Engineer: The target is the long-chain-fatty-acid--CoA ligase FadD13 from Rhodobacterales: MLPPCPAPFNLARYVLAAGAATPDKIALAVLGPSRAERWSYGRLTGAVRGVAAGLLAEGLAPGDRVLLRLGDTADFPLTFLGAIAAGLVPVPTSAQLTGPEMTRLAEALQPALTIAAPDIARPGGGPVLPVRALREMHALDPAPWHMGDPNRPGYIVFTSGTSGVARGVVHAHRAIWARRSMWQGW

The starting design is a 70-residue minibinder: SEDAAEAASRRQFPGLDFEVNPVPSSPLEISTEFMLFLIANNRGDANDDGVLTPEEMRDLRRRFVERLRQ

How does it sit?

Analyst: Every structure and outcome here comes from computation, with nothing measured experimentally. The binder's second helix lays L28, T32, M35, L36 and I39 along a largely hydrophobic surface that includes target V15, F80, P92 and Y155. The preceding loop pairs its backbone with the target strand at G168 and V170, and the third helix covers target M182 and W186. This design is our first reference.

Engineer: True or false: F18->M with A40->K would boost affinity.

Analyst: False; predicted affinity stays level. In the loop, methionine keeps the ring's contact with target V170 but loses I156 and G168. In the second helix, lysine stays against target V15 and trades W183 for Y14. Neither swap is kept.

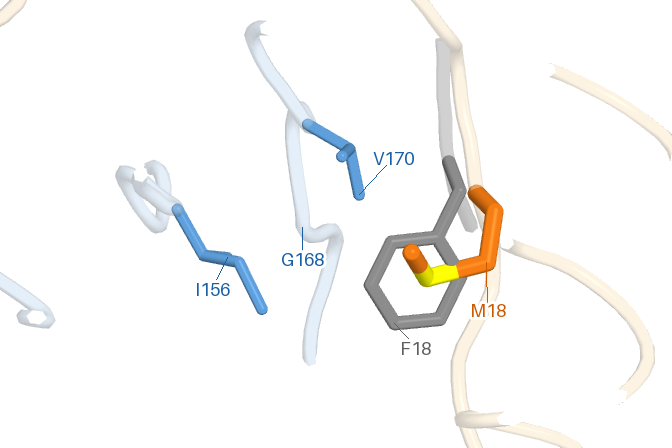
F18->M beside target I156, G168 and V170, with the old side chain gray, the new one orange and target residues blue. Throughout, dashed lines are the polar contacts of just the one model drawn; the discussion ignores those that don't recur across predictions.

Engineer: Would I39->E be a gain or a loss for binding?

Analyst: A large predicted loss. In the second helix, I39 rests against target V15 and L28, and its backbone hydrogen-bonds to Y41. With glutamate, the binder has no reliable placement, probably because burying a charge among those hydrophobic side chains is costly.

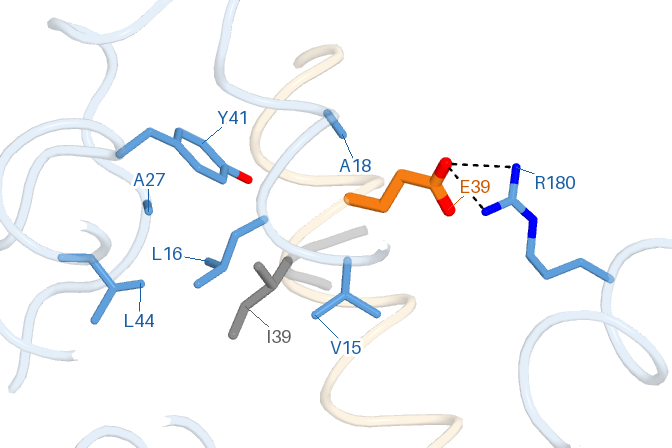
I39->E near target V15, L16, Y41 and L44.

Engineer: Give me a call on N42->F with L68->F: keep, cut, or indifferent?

Analyst: Cut; modelled binding worsens sharply. Loop residue N42 touches target K25 and Y41, while L68 in the third helix meets target M182. The candidate's placement is uncertain. Either ring might crowd its site, but the two effects can't be separated.

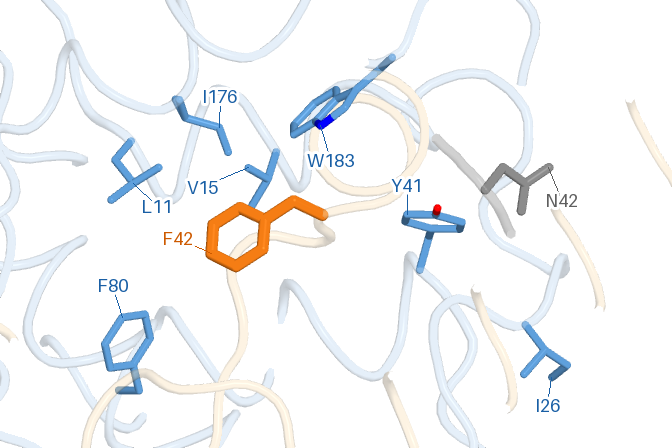
N42->F overlaid on the reference pose, near target I26 and Y41.

Engineer: Does binding get worse or better with L36->Y and V51->W?

Analyst: Most likely neither, by the prediction. Tyrosine preserves the second helix's packing against target V15, F80, Y155 and I176, adding L11 and a hydrogen bond to Y155. In the loop, tryptophan trades target A29 for A36 and R38. Both larger side chains seem to fit without benefit, so the reference stands.

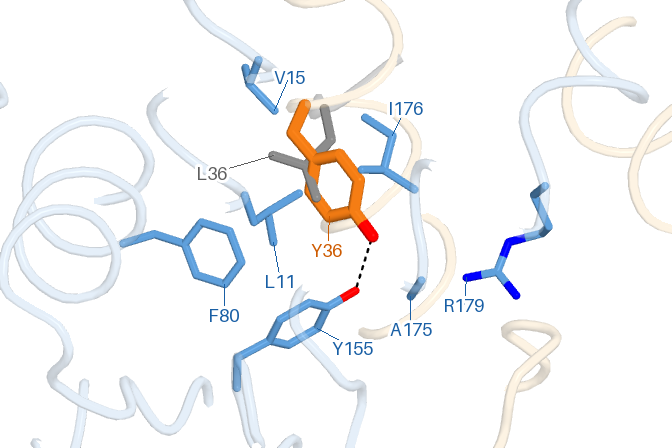
L36->Y among target L11, V15, F80, Y155 and I176.

Engineer: True or false: F13->N makes the binder weaker.

Analyst: False; its computed binding barely shifts. This loop ring lies against target R65 and L109, whereas asparagine hydrogen-bonds to R65. The polar contact may compensate for the lost packing.

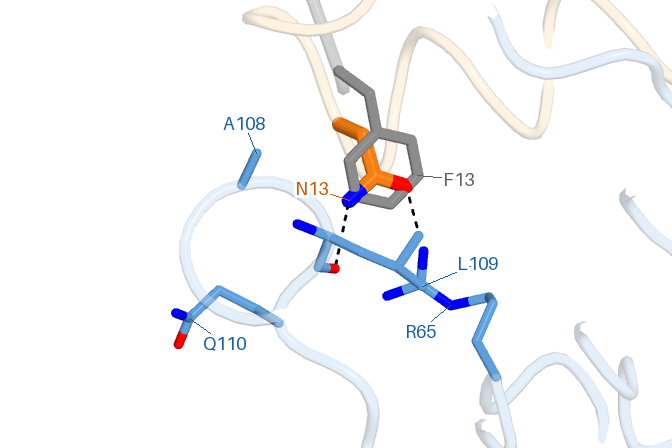
F13->N beside target R65 and L109.

Engineer: True or false: D59->E would raise affinity.

Analyst: False; expected affinity stays level. Neither acid makes a lasting target contact from this third-helix position, and the charge is unchanged.

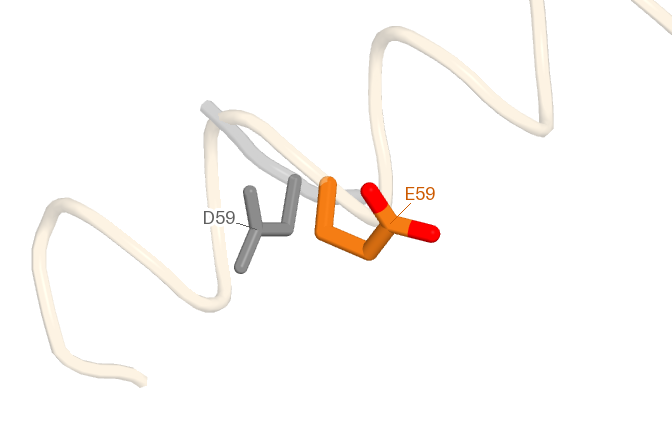
D59->E, with no target residue close enough to draw.

Engineer: Is I39->N a gain or a loss?

Analyst: A heavy loss in predicted binding. Isoleucine's fit against target V15 and L28 gives way to a complex that can't be modelled confidently. Asparagine is neutral and similar in size, so charge alone seems not to explain the glutamate result. The site probably needs a hydrophobic side chain.

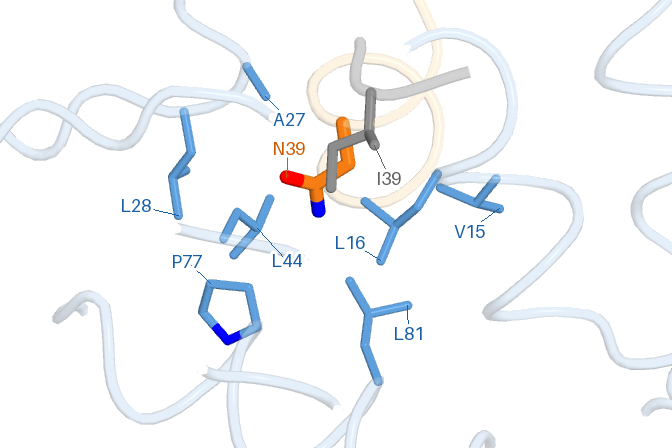
I39->N among target V15, L16, L28 and L44.

Engineer: Keep, cut, or indifferent on E2->Y with L16->Y?

Analyst: Indifferent; computed binding is flat. In the first helix, E2's salt bridge to target R174 becomes a glancing contact. In the loop, Y16 retains leucine's packing against target A108, L109 and F158 and adds hydrogen bonds to the A108 and L109 backbone. The swaps may cancel, or each may matter little.

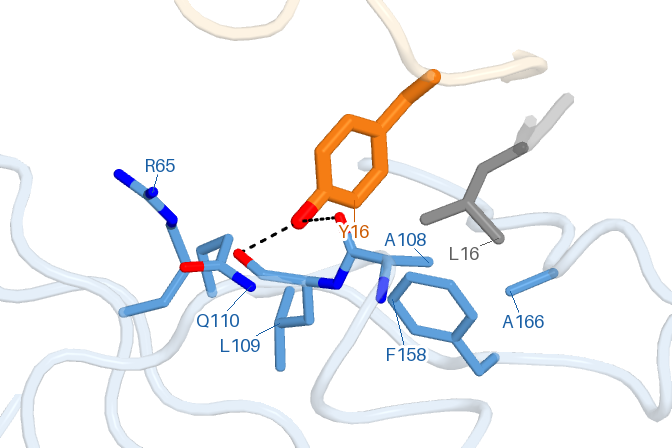
L16->Y beside target A108, L109 and F158.

Engineer: Is binding worse or better with G15->I?

Analyst: Most likely neither, as modelled. Neither residue holds on to the target from this loop position. Nearby, binder L16 and F18 lose target F158 and I156 respectively, while the first helix picks up target N151 and P153, perhaps in compensation.

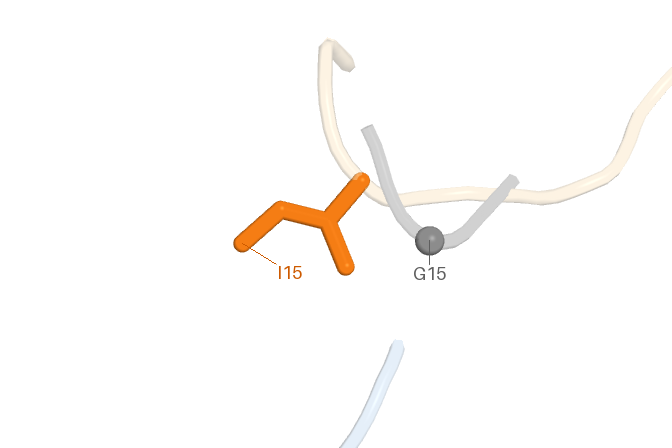
G15->I, with the old binder overlaid on the new pose and no target residue close enough to draw.

Engineer: True or false: F13->S weakens binding.

Analyst: False; predicted binding hardly moves. Where the ring leans on target R65 and L109, serine hydrogen-bonds to R65 and the L109 backbone while still touching L109. An aromatic side chain looks dispensable here.

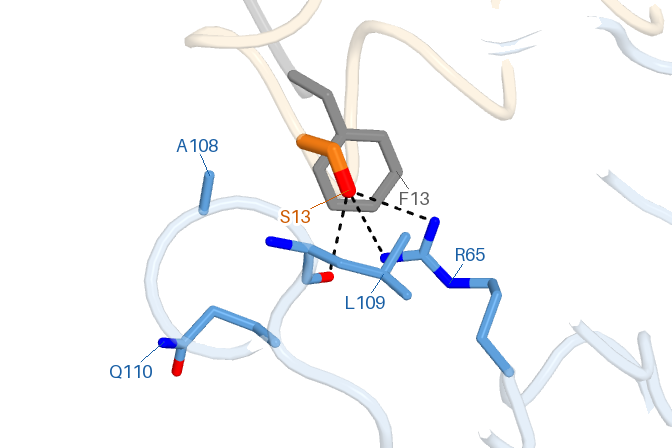
F13->S near target R65, A108 and L109.

Engineer: True or false: N41->L with N42->V would boost affinity.

Analyst: False; predicted affinity falls steeply. N41 ends the second helix against target W183, and N42 follows with a backbone hydrogen bond to target Y41. The candidate finds no dependable pose. Asparagine can adopt turn geometries that suit valine poorly, which might explain it. Both candidates replacing N42 fare badly, though neither isolates it.

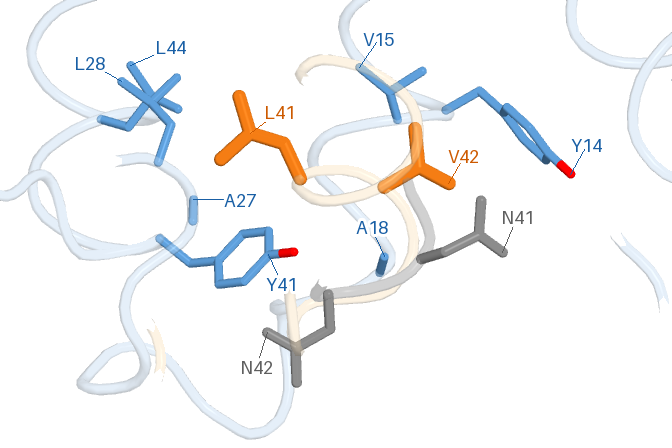
N41->L and N42->V overlaid on the reference pose, near target V15, A18 and Y41.

Engineer: Would F64->Y be a gain or a loss?

Analyst: Neither one, in the prediction. The third-helix ring stays against target M182 and W186, and tyrosine adds packing and a hydrogen bond with W183. That bond may only repay the cost of taking the hydroxyl out of water.

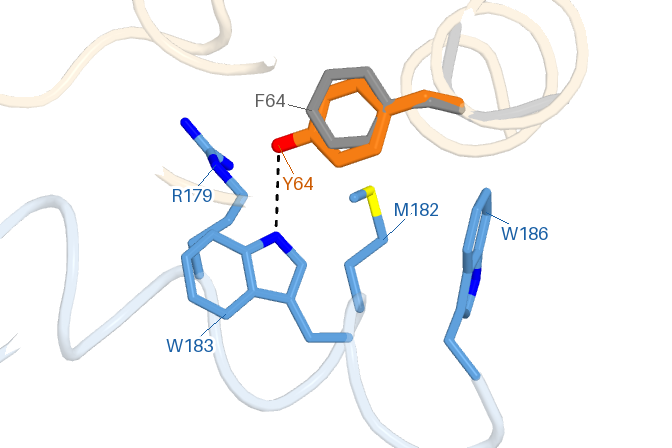
F64->Y beside target M182, W183 and W186.

Engineer: What's your call on F13->V: keep, cut, or indifferent?

Analyst: Indifferent; modelled binding is flat. Valine meets target I156 instead of R65 and L109, suggesting an adaptable stretch of loop. The starting design remains the reference.

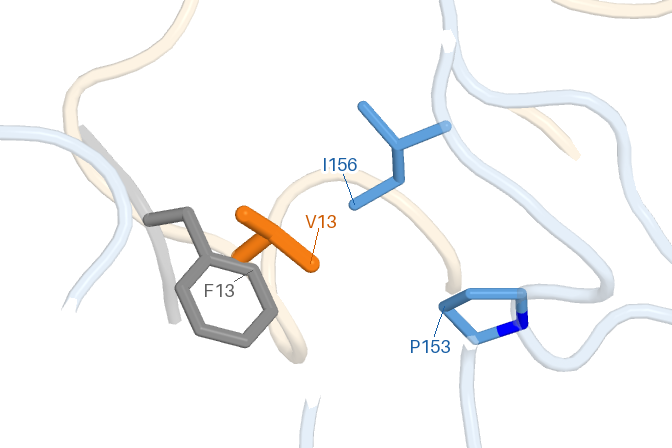
F13->V near target P153 and I156, with the old binder overlaid on the new pose.

Engineer: Does binding get worse or better with G44->Q?

Analyst: Better, according to the prediction. In the loop after the second helix, glycine only grazes target I26 and A27, whereas glutamine settles against A27. Binder D45 gains packing and a backbone hydrogen bond with target K25, and binder D17 gains a salt bridge to target R167. Adding a side chain probably helps seat this loop. The candidate becomes the reference.

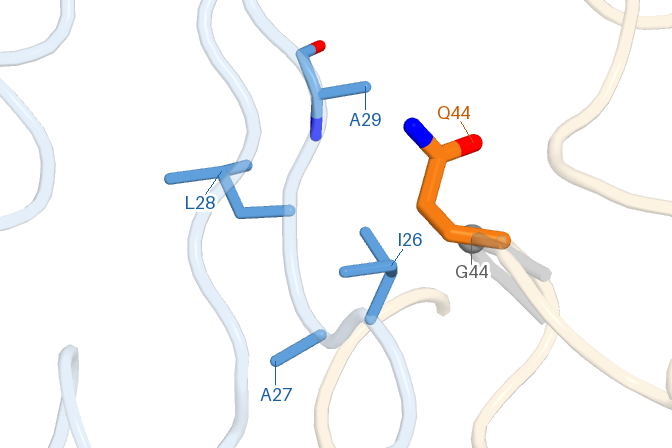
G44->Q alongside target I26, A27, L28 and A29.

Engineer: True or false: D17->A makes that reference a weaker binder.

Analyst: False; its expected binding barely shifts. The loop aspartate has the salt bridge to target R167 and a backbone hydrogen bond with G168, while alanine merely brushes both. That bridge is therefore unlikely to explain the gain from G44->Q.

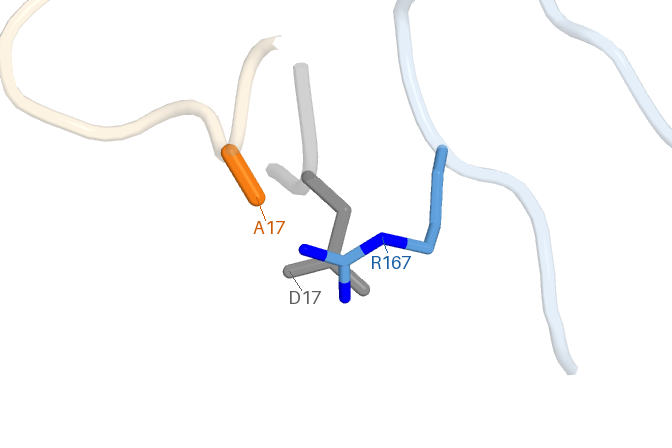
D17->A beside target R167.

Engineer: True or false: D17->E would raise affinity.

Analyst: False; computed affinity stays level. Glutamate keeps the salt bridge and lies against target R167, but loses the backbone bond with G168. The position seems permissive, and the reference retains D17.

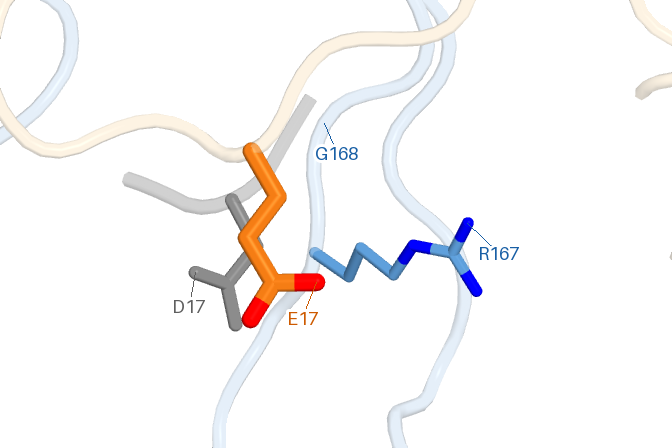
D17->E beside target R167 and G168.

Engineer: Would T32->I with E33->Q be a gain or a loss?

Analyst: A predicted gain. Both sit in the second helix. Isoleucine keeps threonine's contacts with target F80 and Y155 and also reaches F76 and P92. Glutamine gives up glutamate's salt bridge to target R179 and hydrogen-bonds to Y155 instead. A less polar helix face plausibly suits this aromatic patch, although neither swap can take the credit alone. Both join Q44 in the new reference.

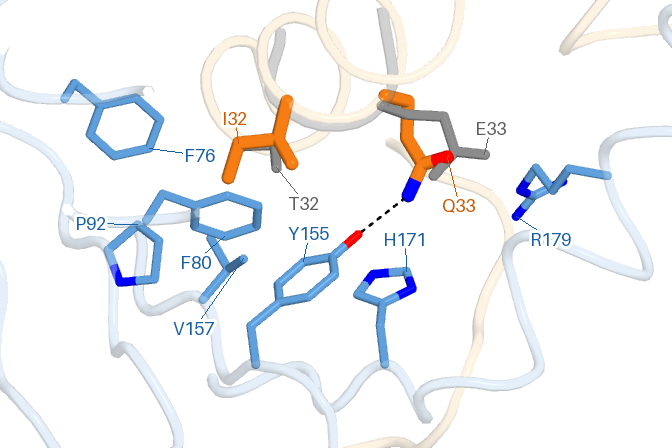
T32->I and E33->Q among target F76, F80, P92, Y155 and R179.

Engineer: Give me a call on F34->L with F37->G: keep, cut, or indifferent?

Analyst: Cut; predicted binding worsens. F37 lies against target W183 and W186, which glycine scarcely reaches. L34 touches W186, whereas F34 has no consistent contact. Lost aromatic packing, or glycine loosening the second helix, may outweigh that addition, but the swaps aren't tested separately.

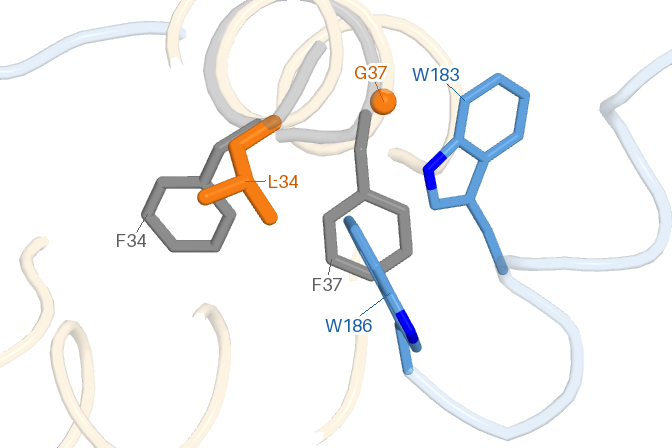
F34->L and F37->G beside target W183 and W186.

Engineer: Which design comes out best overall?

Analyst: The one carrying G44->Q, T32->I and E33->Q, which has a confidently modelled interface and is predicted to bind better than the start: SEDAAEAASRRQFPGLDFEVNPVPSSPLEISIQFMLFLIANNRQDANDDGVLTPEEMRDLRRRFVERLRQ

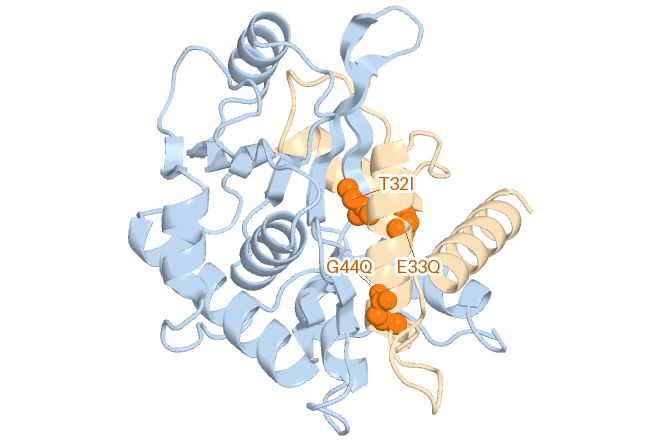
The whole final complex, with the target pale blue, the binder pale orange and the side chains changed from the start as orange spheres.

Engineer: So what does this target want from a binder?

Analyst: The predictions favor a hydrophobic face on the second helix, with binder L28, I32, M35, L36 and I39 covering the target surface from P92 through F80 to V15, and neutral Q33 hydrogen-bonding to target Y155. They also favor glutamine over glycine at binder position 44, against target A27. Binder F37 and F64 supply rings to the patch around target W183 and W186, while binder E19 pairs its backbone with target G168 and V170.

Binder positions 13, 15, 17 and 59 tolerate the swaps tried, and extra hydrogen bonds from tyrosines bring no clear predicted benefit. Above all, the predictions argue against a polar or charged residue at binder position 39. With less certainty, because those swaps come in pairs, they favor keeping the ring at F37 and the asparagine at N42.